# A nanobody against a HigA-family antidote protein

Our target is an addiction module antidote protein of the HigA family, from Brevundimonas, and the sequence here may be just one domain of it. The site is a largely hydrophobic patch of helices, bordered by loops.

Target: MKRVVYPDRIQYRWTETDQVAKLAFPAHPGEIIRDEVLPAFGLSIVEVADALNVARPGFNNMLNGKRALTHEMALKIEAAFGVSAEMLTVAQNEYDLARARSRAREITAGIRKRAPFAA

Starting nanobody: QVQLQESGGGLVQAGGSLRLSCVASGRTVSDNLMVWFRQAPGKERKFVAAIMTALINYAESVKGRFTISRDNAKNTVHLQMNSLKPEDTAVYYCHSVDFRRGASYWGKGTQVTVSS

Modelled complex:
Amino acid sequence: MKRVVYPDRIQYRWTETDQVAKLAFPAHPGEIIRDEVLPAFGLSIVEVADALNVARPGFNNMLNGKRALTHEMALKIEAAFGVSAEMLTVAQNEYDLARARSRAREITAGIRKRAPFAA
Amino acid sequence: QVQLQESGGGLVQAGGSLRLSCVASGRTVSDNLMVWFRQAPGKERKFVAAIMTALINYAESVKGRFTISRDNAKNTVHLQMNSLKPEDTAVYYCHSVDFRRGASYWGKGTQVTVSS
């Protein structure tokens, strides 16, 4: 039985801060694991959840981008697979910031620019 | 920004060998996932081999004949292809995942042609 072709979906984009939200949106690290890592190694969600000693529903929500890849989860993934926990948490932070920037006008409504601090 | 460049393709007779290389330039490609795919004319792009840290996987059709390896000092991933068959004829693509940016990259591909 041949290995399954996996999707050619995620693209790298270099973007400016305000225009990032309109031009490119980074994938959630859980979605990268779901779409790139698990298929590349023939691993099921069940197998990995068991290996990480985590509940399947919560793990699946993380893989679908519905929950954050937490520091605890990052440490578990590092212990099992050797991917740096720092890299995973940075990836989650970049995703969270990109989402917040797409709502920047709403989030910063009513915020007044302060005078610059003296040099 | 990562750019990927494959090399090492060419024409070879059945039973021969080739060594493909994928060199990453720009920002360092970390110990994240690196994958070789291949695409025969009129077919979908198919998985060949993957490496991430110490994890390695191969498509069943290439096990025992192909070996993936990584040289982190040179930001290079290799695919050693032995006992080549006409069925191995394809364009071989290097694929890299960047967790931090939430993105992945493709090389332009290198042609491998195996004649009878």

Residues are numbered sequentially along each chain, with no antibody numbering scheme. All structures and binding effects are model predictions, and experiments might show something different. A script picks the substitutions, always in the nanobody, and each trial builds on and is compared with the best design so far.

## CDR2 and CDR3 over the hydrophobic patch

We begin with L55I in CDR2, where leucine rests against the target's F41 and F81. The variant is predicted to bind more weakly, so we keep the starting design. Isoleucine reaches both rings, but the pose shifts, perhaps because branching next to the backbone fits less comfortably.

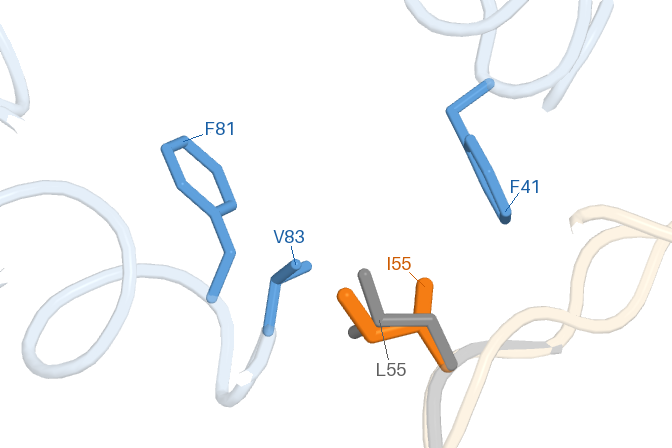
L55I near the target's F41, F81 and V83, with the old binder laid onto the new pose, the old side chain gray, the new one orange and target residues blue. These views use one predicted model apiece and draw its polar contacts as dashes; the text goes by what most predictions agree on, which may be fewer bonds.

Next comes I51Y + F99S. I51 only grazes the target's F41, while F99, in CDR3, sits among the target's I32, I33, V37, M87 and L88. The calculation strongly disfavors the pair and finds no reliable pose. Serine probably leaves that hydrophobic pocket empty, though the tyrosine may share the blame.

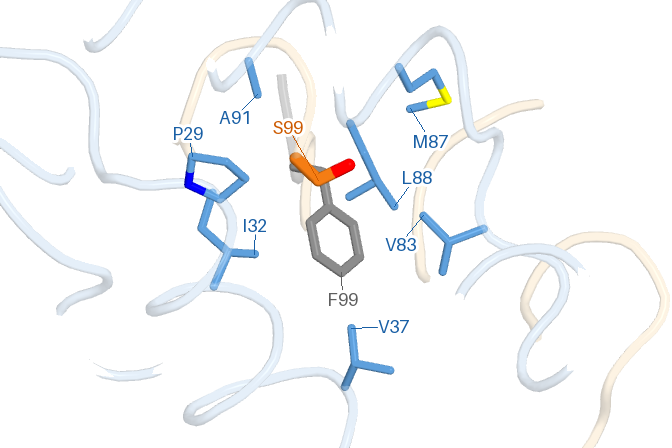
F99S with target residues including I32, V37, M87 and L88.

L55N + Y105S changes the leucine on the target's F41 and F81, and a CDR3 tyrosine on the target's Y12. Predicted binding is much weaker, again without a dependable pose. Both substitutions trade packing surface for a small polar group, and we cannot separate their effects.

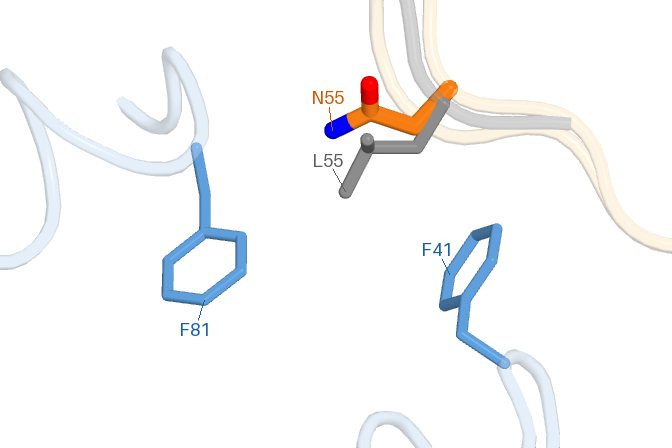
L55N beside the target's F41 and F81, with the variant laid onto the earlier pose.

## Around the rim

D31E + A54D alters a position in CDR1 and another in CDR2, neither in steady contact with the target. This pair is predicted to bind more tightly and becomes the best design so far. In a shifted pose, E31 lies against the target's V83, S84 and M87 and hydrogen-bonds to the side chain and backbone of S84. D54 has no lasting contact. Glutamate's extra reach is a plausible explanation, although neither substitution is tested alone.

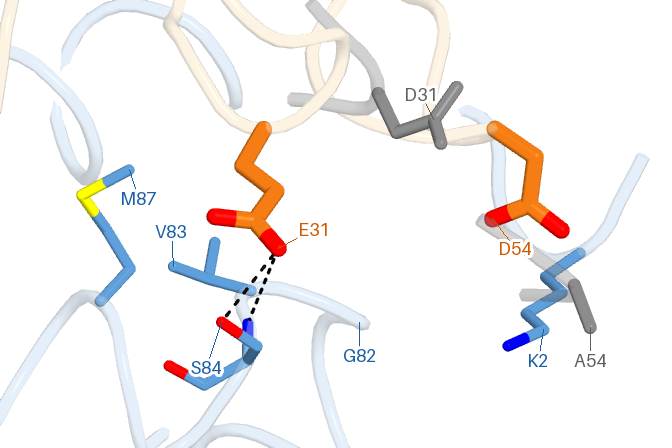
D31E + A54D with the target's K2, V83, S84 and M87.

R100L replaces a CDR3 arginine that leans on the target's V90. Predicted binding is about the same, so arginine stays. Leucine touches the target's M87 and V90, while the nanobody's A50 loses the target's F41. In this pose, a hydrocarbon side chain seems able to stand in for arginine.

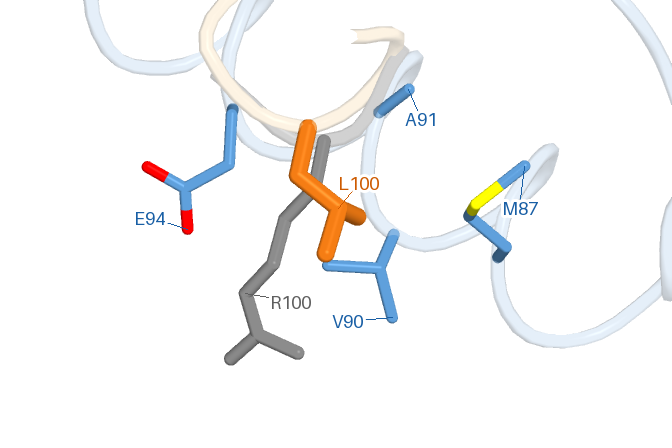
R100L near the target's M87, V90, A91 and E94.

## CDR2 and its neighbors

With L55G, we remove a side chain that now touches the target's R3 as well as F41 and F81. The calculation heavily disfavors it and cannot place the nanobody with confidence. Glycine probably both uncovers the rings and loosens the loop.

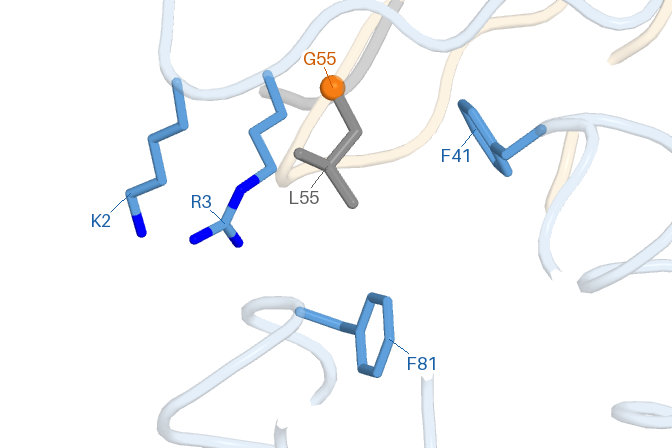
L55G laid onto the earlier pose, beside the target's R3, F41 and F81.

D54N + L55Y changes that same leucine and the neighboring aspartate, which has no steady partner. The result is predicted to bind more weakly. N54 finds no partner either. The pose shifts, and Y55 keeps the target's F41 and F81, loses R3 and hydrogen-bonds to the backbone of A80. The extra bulk may be awkward here.

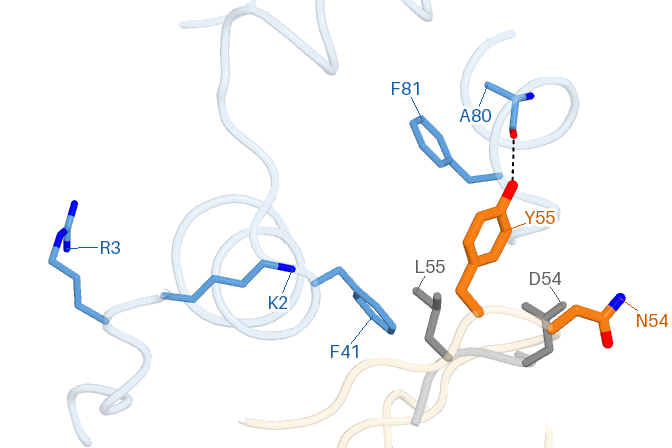
D54N + L55Y with the target's R3, F41, A80 and F81.

Now take E31N + M52Y. E31 hydrogen-bonds to the target's S84, and M52, in CDR2, nestles among the target's V37, F41 and V83. Predicted binding weakens sharply. N31 retains only the target's M87, and Y52 loses V37. The pose moves, and the nanobody's T53 gives up its hydrogen bond to the target's F81 backbone. A shorter reach at 31 and a rigid ring at 52 could both contribute.

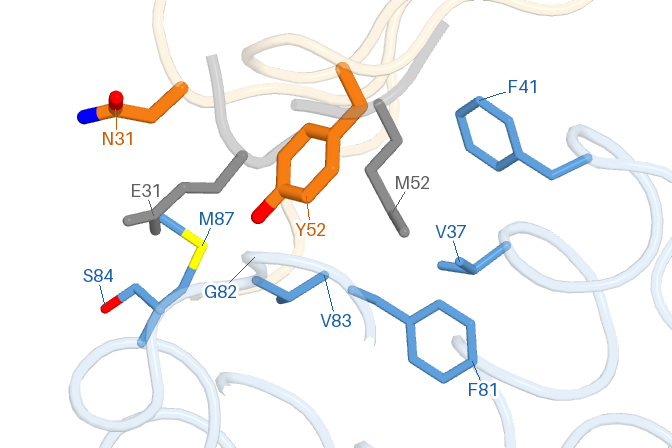
E31N + M52Y with the target's V37, F41, V83, S84 and M87.

What about L55Y alone, replacing the leucine on the target's R3, F41 and F81? The calculation disfavors it. Tyrosine again swaps the R3 contact for a hydrogen bond to the target's A80 backbone. So it can lower predicted binding without D54N, and an added hydrogen bond need not mean a better fit.

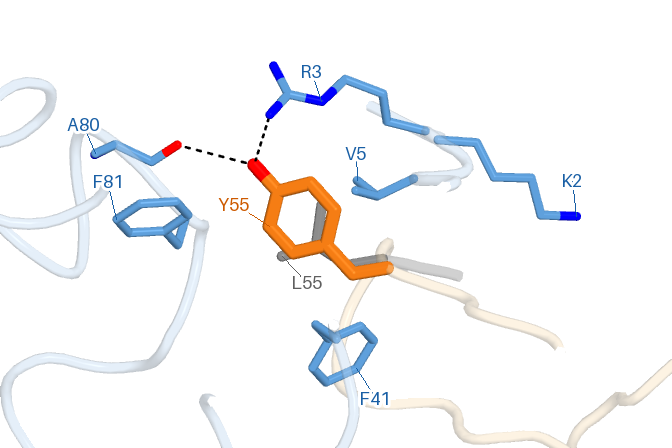
L55Y with the target's R3, F41, A80 and F81.

## CDR3 in the pocket

H95R + F99Y changes a histidine that hydrogen-bonds to the target's E36, along with the phenylalanine in the pocket. The variant is predicted to bind much more weakly. R95 makes a salt bridge with E36, but the pose shifts. Y99 gains the target's V83 while losing I33 and V37, and the nanobody's G102 loses its backbone hydrogen bond to the target's A27. Burying a hydroxyl may be costly, or arginine may displace the loop.

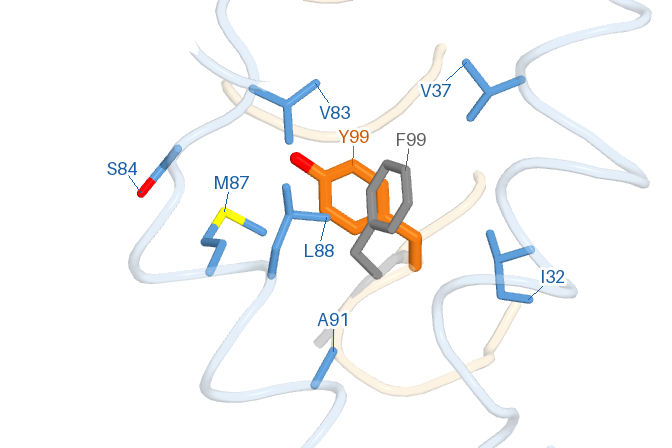
F99Y with the target's I32, V37, V83, M87 and L88.

F99K changes only the ring that lies among the target's I32, I33, V37, M87 and L88. It is strongly disfavored by the calculation, and no trustworthy pose emerges. A lysine's charge would likely find little to stabilize it in such an oily pocket.

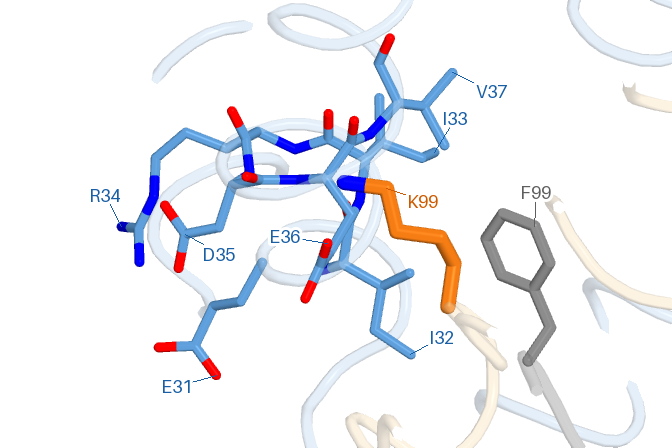
F99K laid onto the earlier pose, with the target's I32, I33, E36 and V37.

## Where CDR1 meets CDR2

E31H + M52V revisits the glutamate at the target's S84 and the methionine on the target's V37, F41 and V83. Weaker binding is predicted. H31 touches only the target's M87, V52 reaches only F41, and the nanobody's T53 again loses its hydrogen bond. Lost polar contacts and a side chain too short for its space are both candidates.

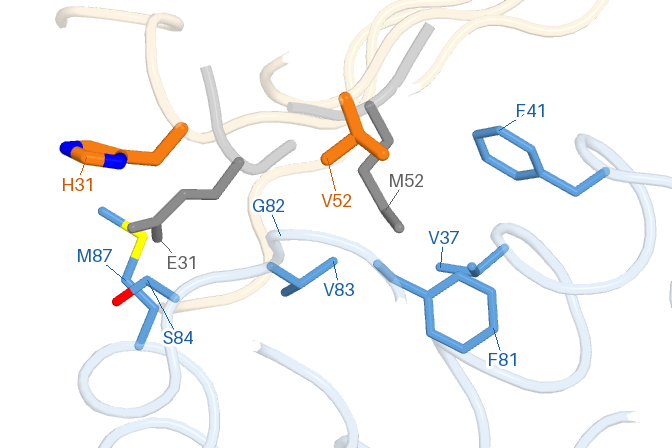
E31H + M52V with the target's V37, F41, V83, S84 and M87.

L55F puts a plain aromatic ring where leucine meets the target's R3, F41 and F81. This is predicted to bind more weakly. The pose shifts, keeping F41 and F81 but dropping R3. Since isoleucine and tyrosine are also disfavored, leucine's shape seems to matter beyond its hydrophobicity.

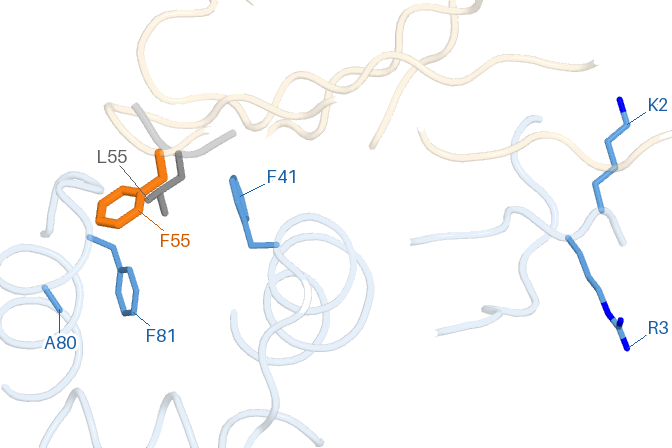
L55F beside the target's R3, F41 and F81.

Then we have M52N, at the methionine touching the target's V37, F41 and V83. Predicted binding falls steeply, with no convincing pose. A short polar amide is probably a poor substitute for a long, flexible, nonpolar chain.

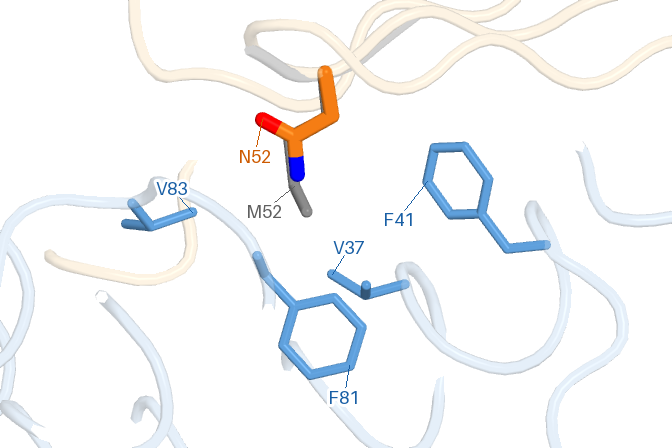
M52N laid onto the earlier pose, with the target's V37, F41, F81 and V83.

## Across the three loops

D98Y replaces a CDR3 aspartate that hardly reaches the target's I32. The calculation favors it, and we carry it forward. Tyrosine scarcely touches I32 either, so its own contacts do not explain the gain. The effect may be indirect: the pose shifts, the nanobody's R100 forms a salt bridge with the target's E94, and F99 trades the target's V37 for V83.

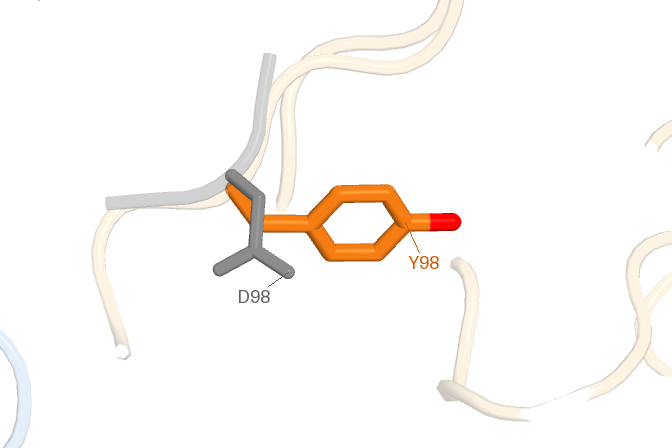
D98Y, with no target residue close enough to be drawn.

M52P changes the methionine, which now contacts the target's F81 along with V37, F41 and V83. It is predicted to bind far more weakly, and the pose is unresolved. Proline lacks methionine's reach and may also distort CDR2.

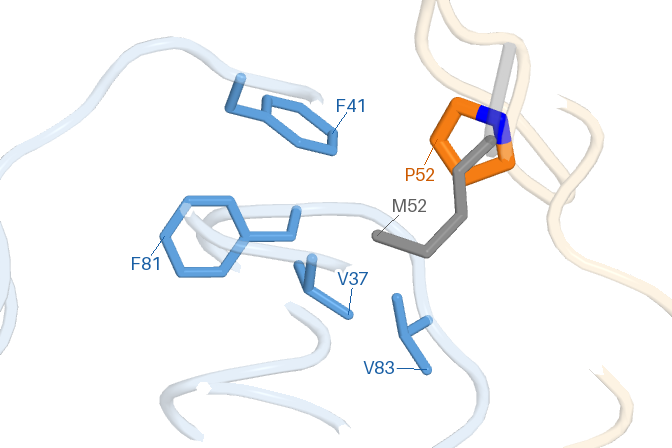
M52P with the target's V37, F41, F81 and V83.

In CDR1, L33Q replaces a leucine lying across the target's E36, V37, A40 and F41. The calculation strongly disfavors it, giving no reliable placement. The likely cost is a polar amide on a mostly nonpolar surface.

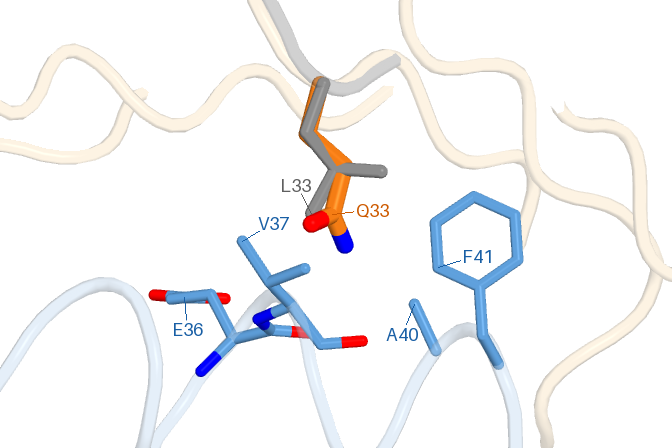
L33Q laid onto the earlier pose, with the target's E36, V37, A40 and F41.

F99W enlarges the ring that currently touches the target's I32, I33, V83, M87 and L88. Tighter binding is predicted, making this the best design so far. Tryptophan keeps those partners, recovers the target's V37 and reaches P29. The pocket apparently has room for a larger ring, provided it is mostly nonpolar.

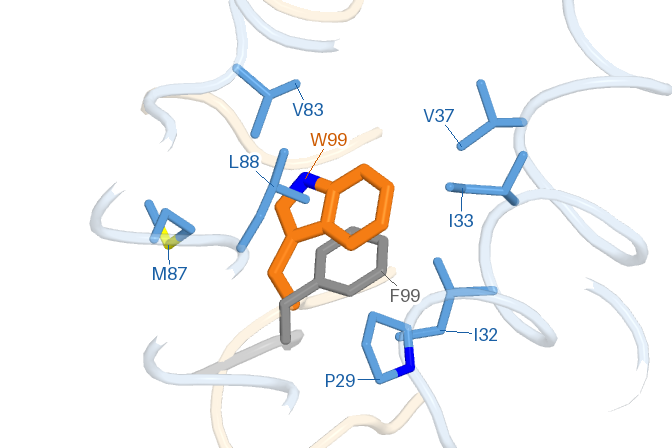
F99W among the target's P29, I32, I33, V37, V83, M87 and L88.

Consider I56E + R100N. I56, in CDR2, just brushes the target's F41, while R100 lies along the target's M87 and V90 and pairs with E94. The variant is predicted to bind more weakly and is set aside. E56 remains peripheral, N100 keeps only M87, and in the shifted pose the nanobody's R101 loses its backbone hydrogen bond to E94. Leucine was tolerated at 100 before the salt bridge appeared, so lost packing may matter alongside lost charge. I56E could also contribute.

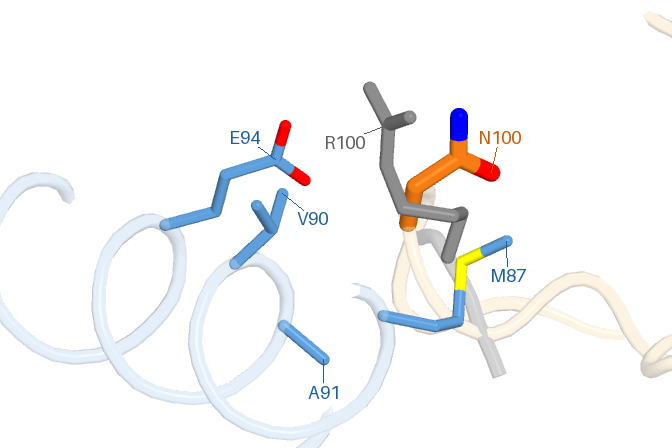
R100N near the target's M87, V90, A91 and E94.

## The whole interface

The best design overall carries D31E + A54D + D98Y + F99W. It is predicted to bind much more tightly than the starting nanobody, with a confidently modelled interface.

Final nanobody: QVQLQESGGGLVQAGGSLRLSCVASGRTVSENLMVWFRQAPGKERKFVAAIMTDLINYAESVKGRFTISRDNAKNTVHLQMNSLKPEDTAVYYCHSVYWRRGASYWGKGTQVTVSS

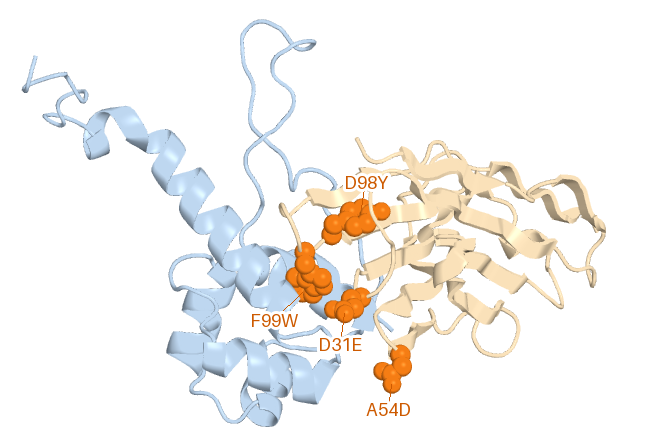
The final complex, with the target pale blue, the nanobody pale orange and side chains that differ from the start as orange spheres.

So what does this target want? The predictions favor well-fitted nonpolar side chains at the center. Nanobody position 99 does best with tryptophan, in the pocket around the target's I32, I33, M87 and L88. Around the target's F41, they favor leucine at 33, flexible methionine at 52 and leucine at 55.

At the rim, the favored design has E31 reaching the target's S84, H95 bonding to E36 and R100 pairing with E94. Its T53, N57 and G102 hydrogen-bond to the target's backbone, though these positions are never varied. Tyrosine is favored at 98, apparently indirectly, and the role of D54 remains unknown.

The predictions argue against small polar or charged side chains in the hydrophobic center, proline at 52, and glycine, isoleucine or an aromatic ring at 55. Nor do they reward a new hydrogen bond or salt bridge that comes at the expense of the surrounding fit.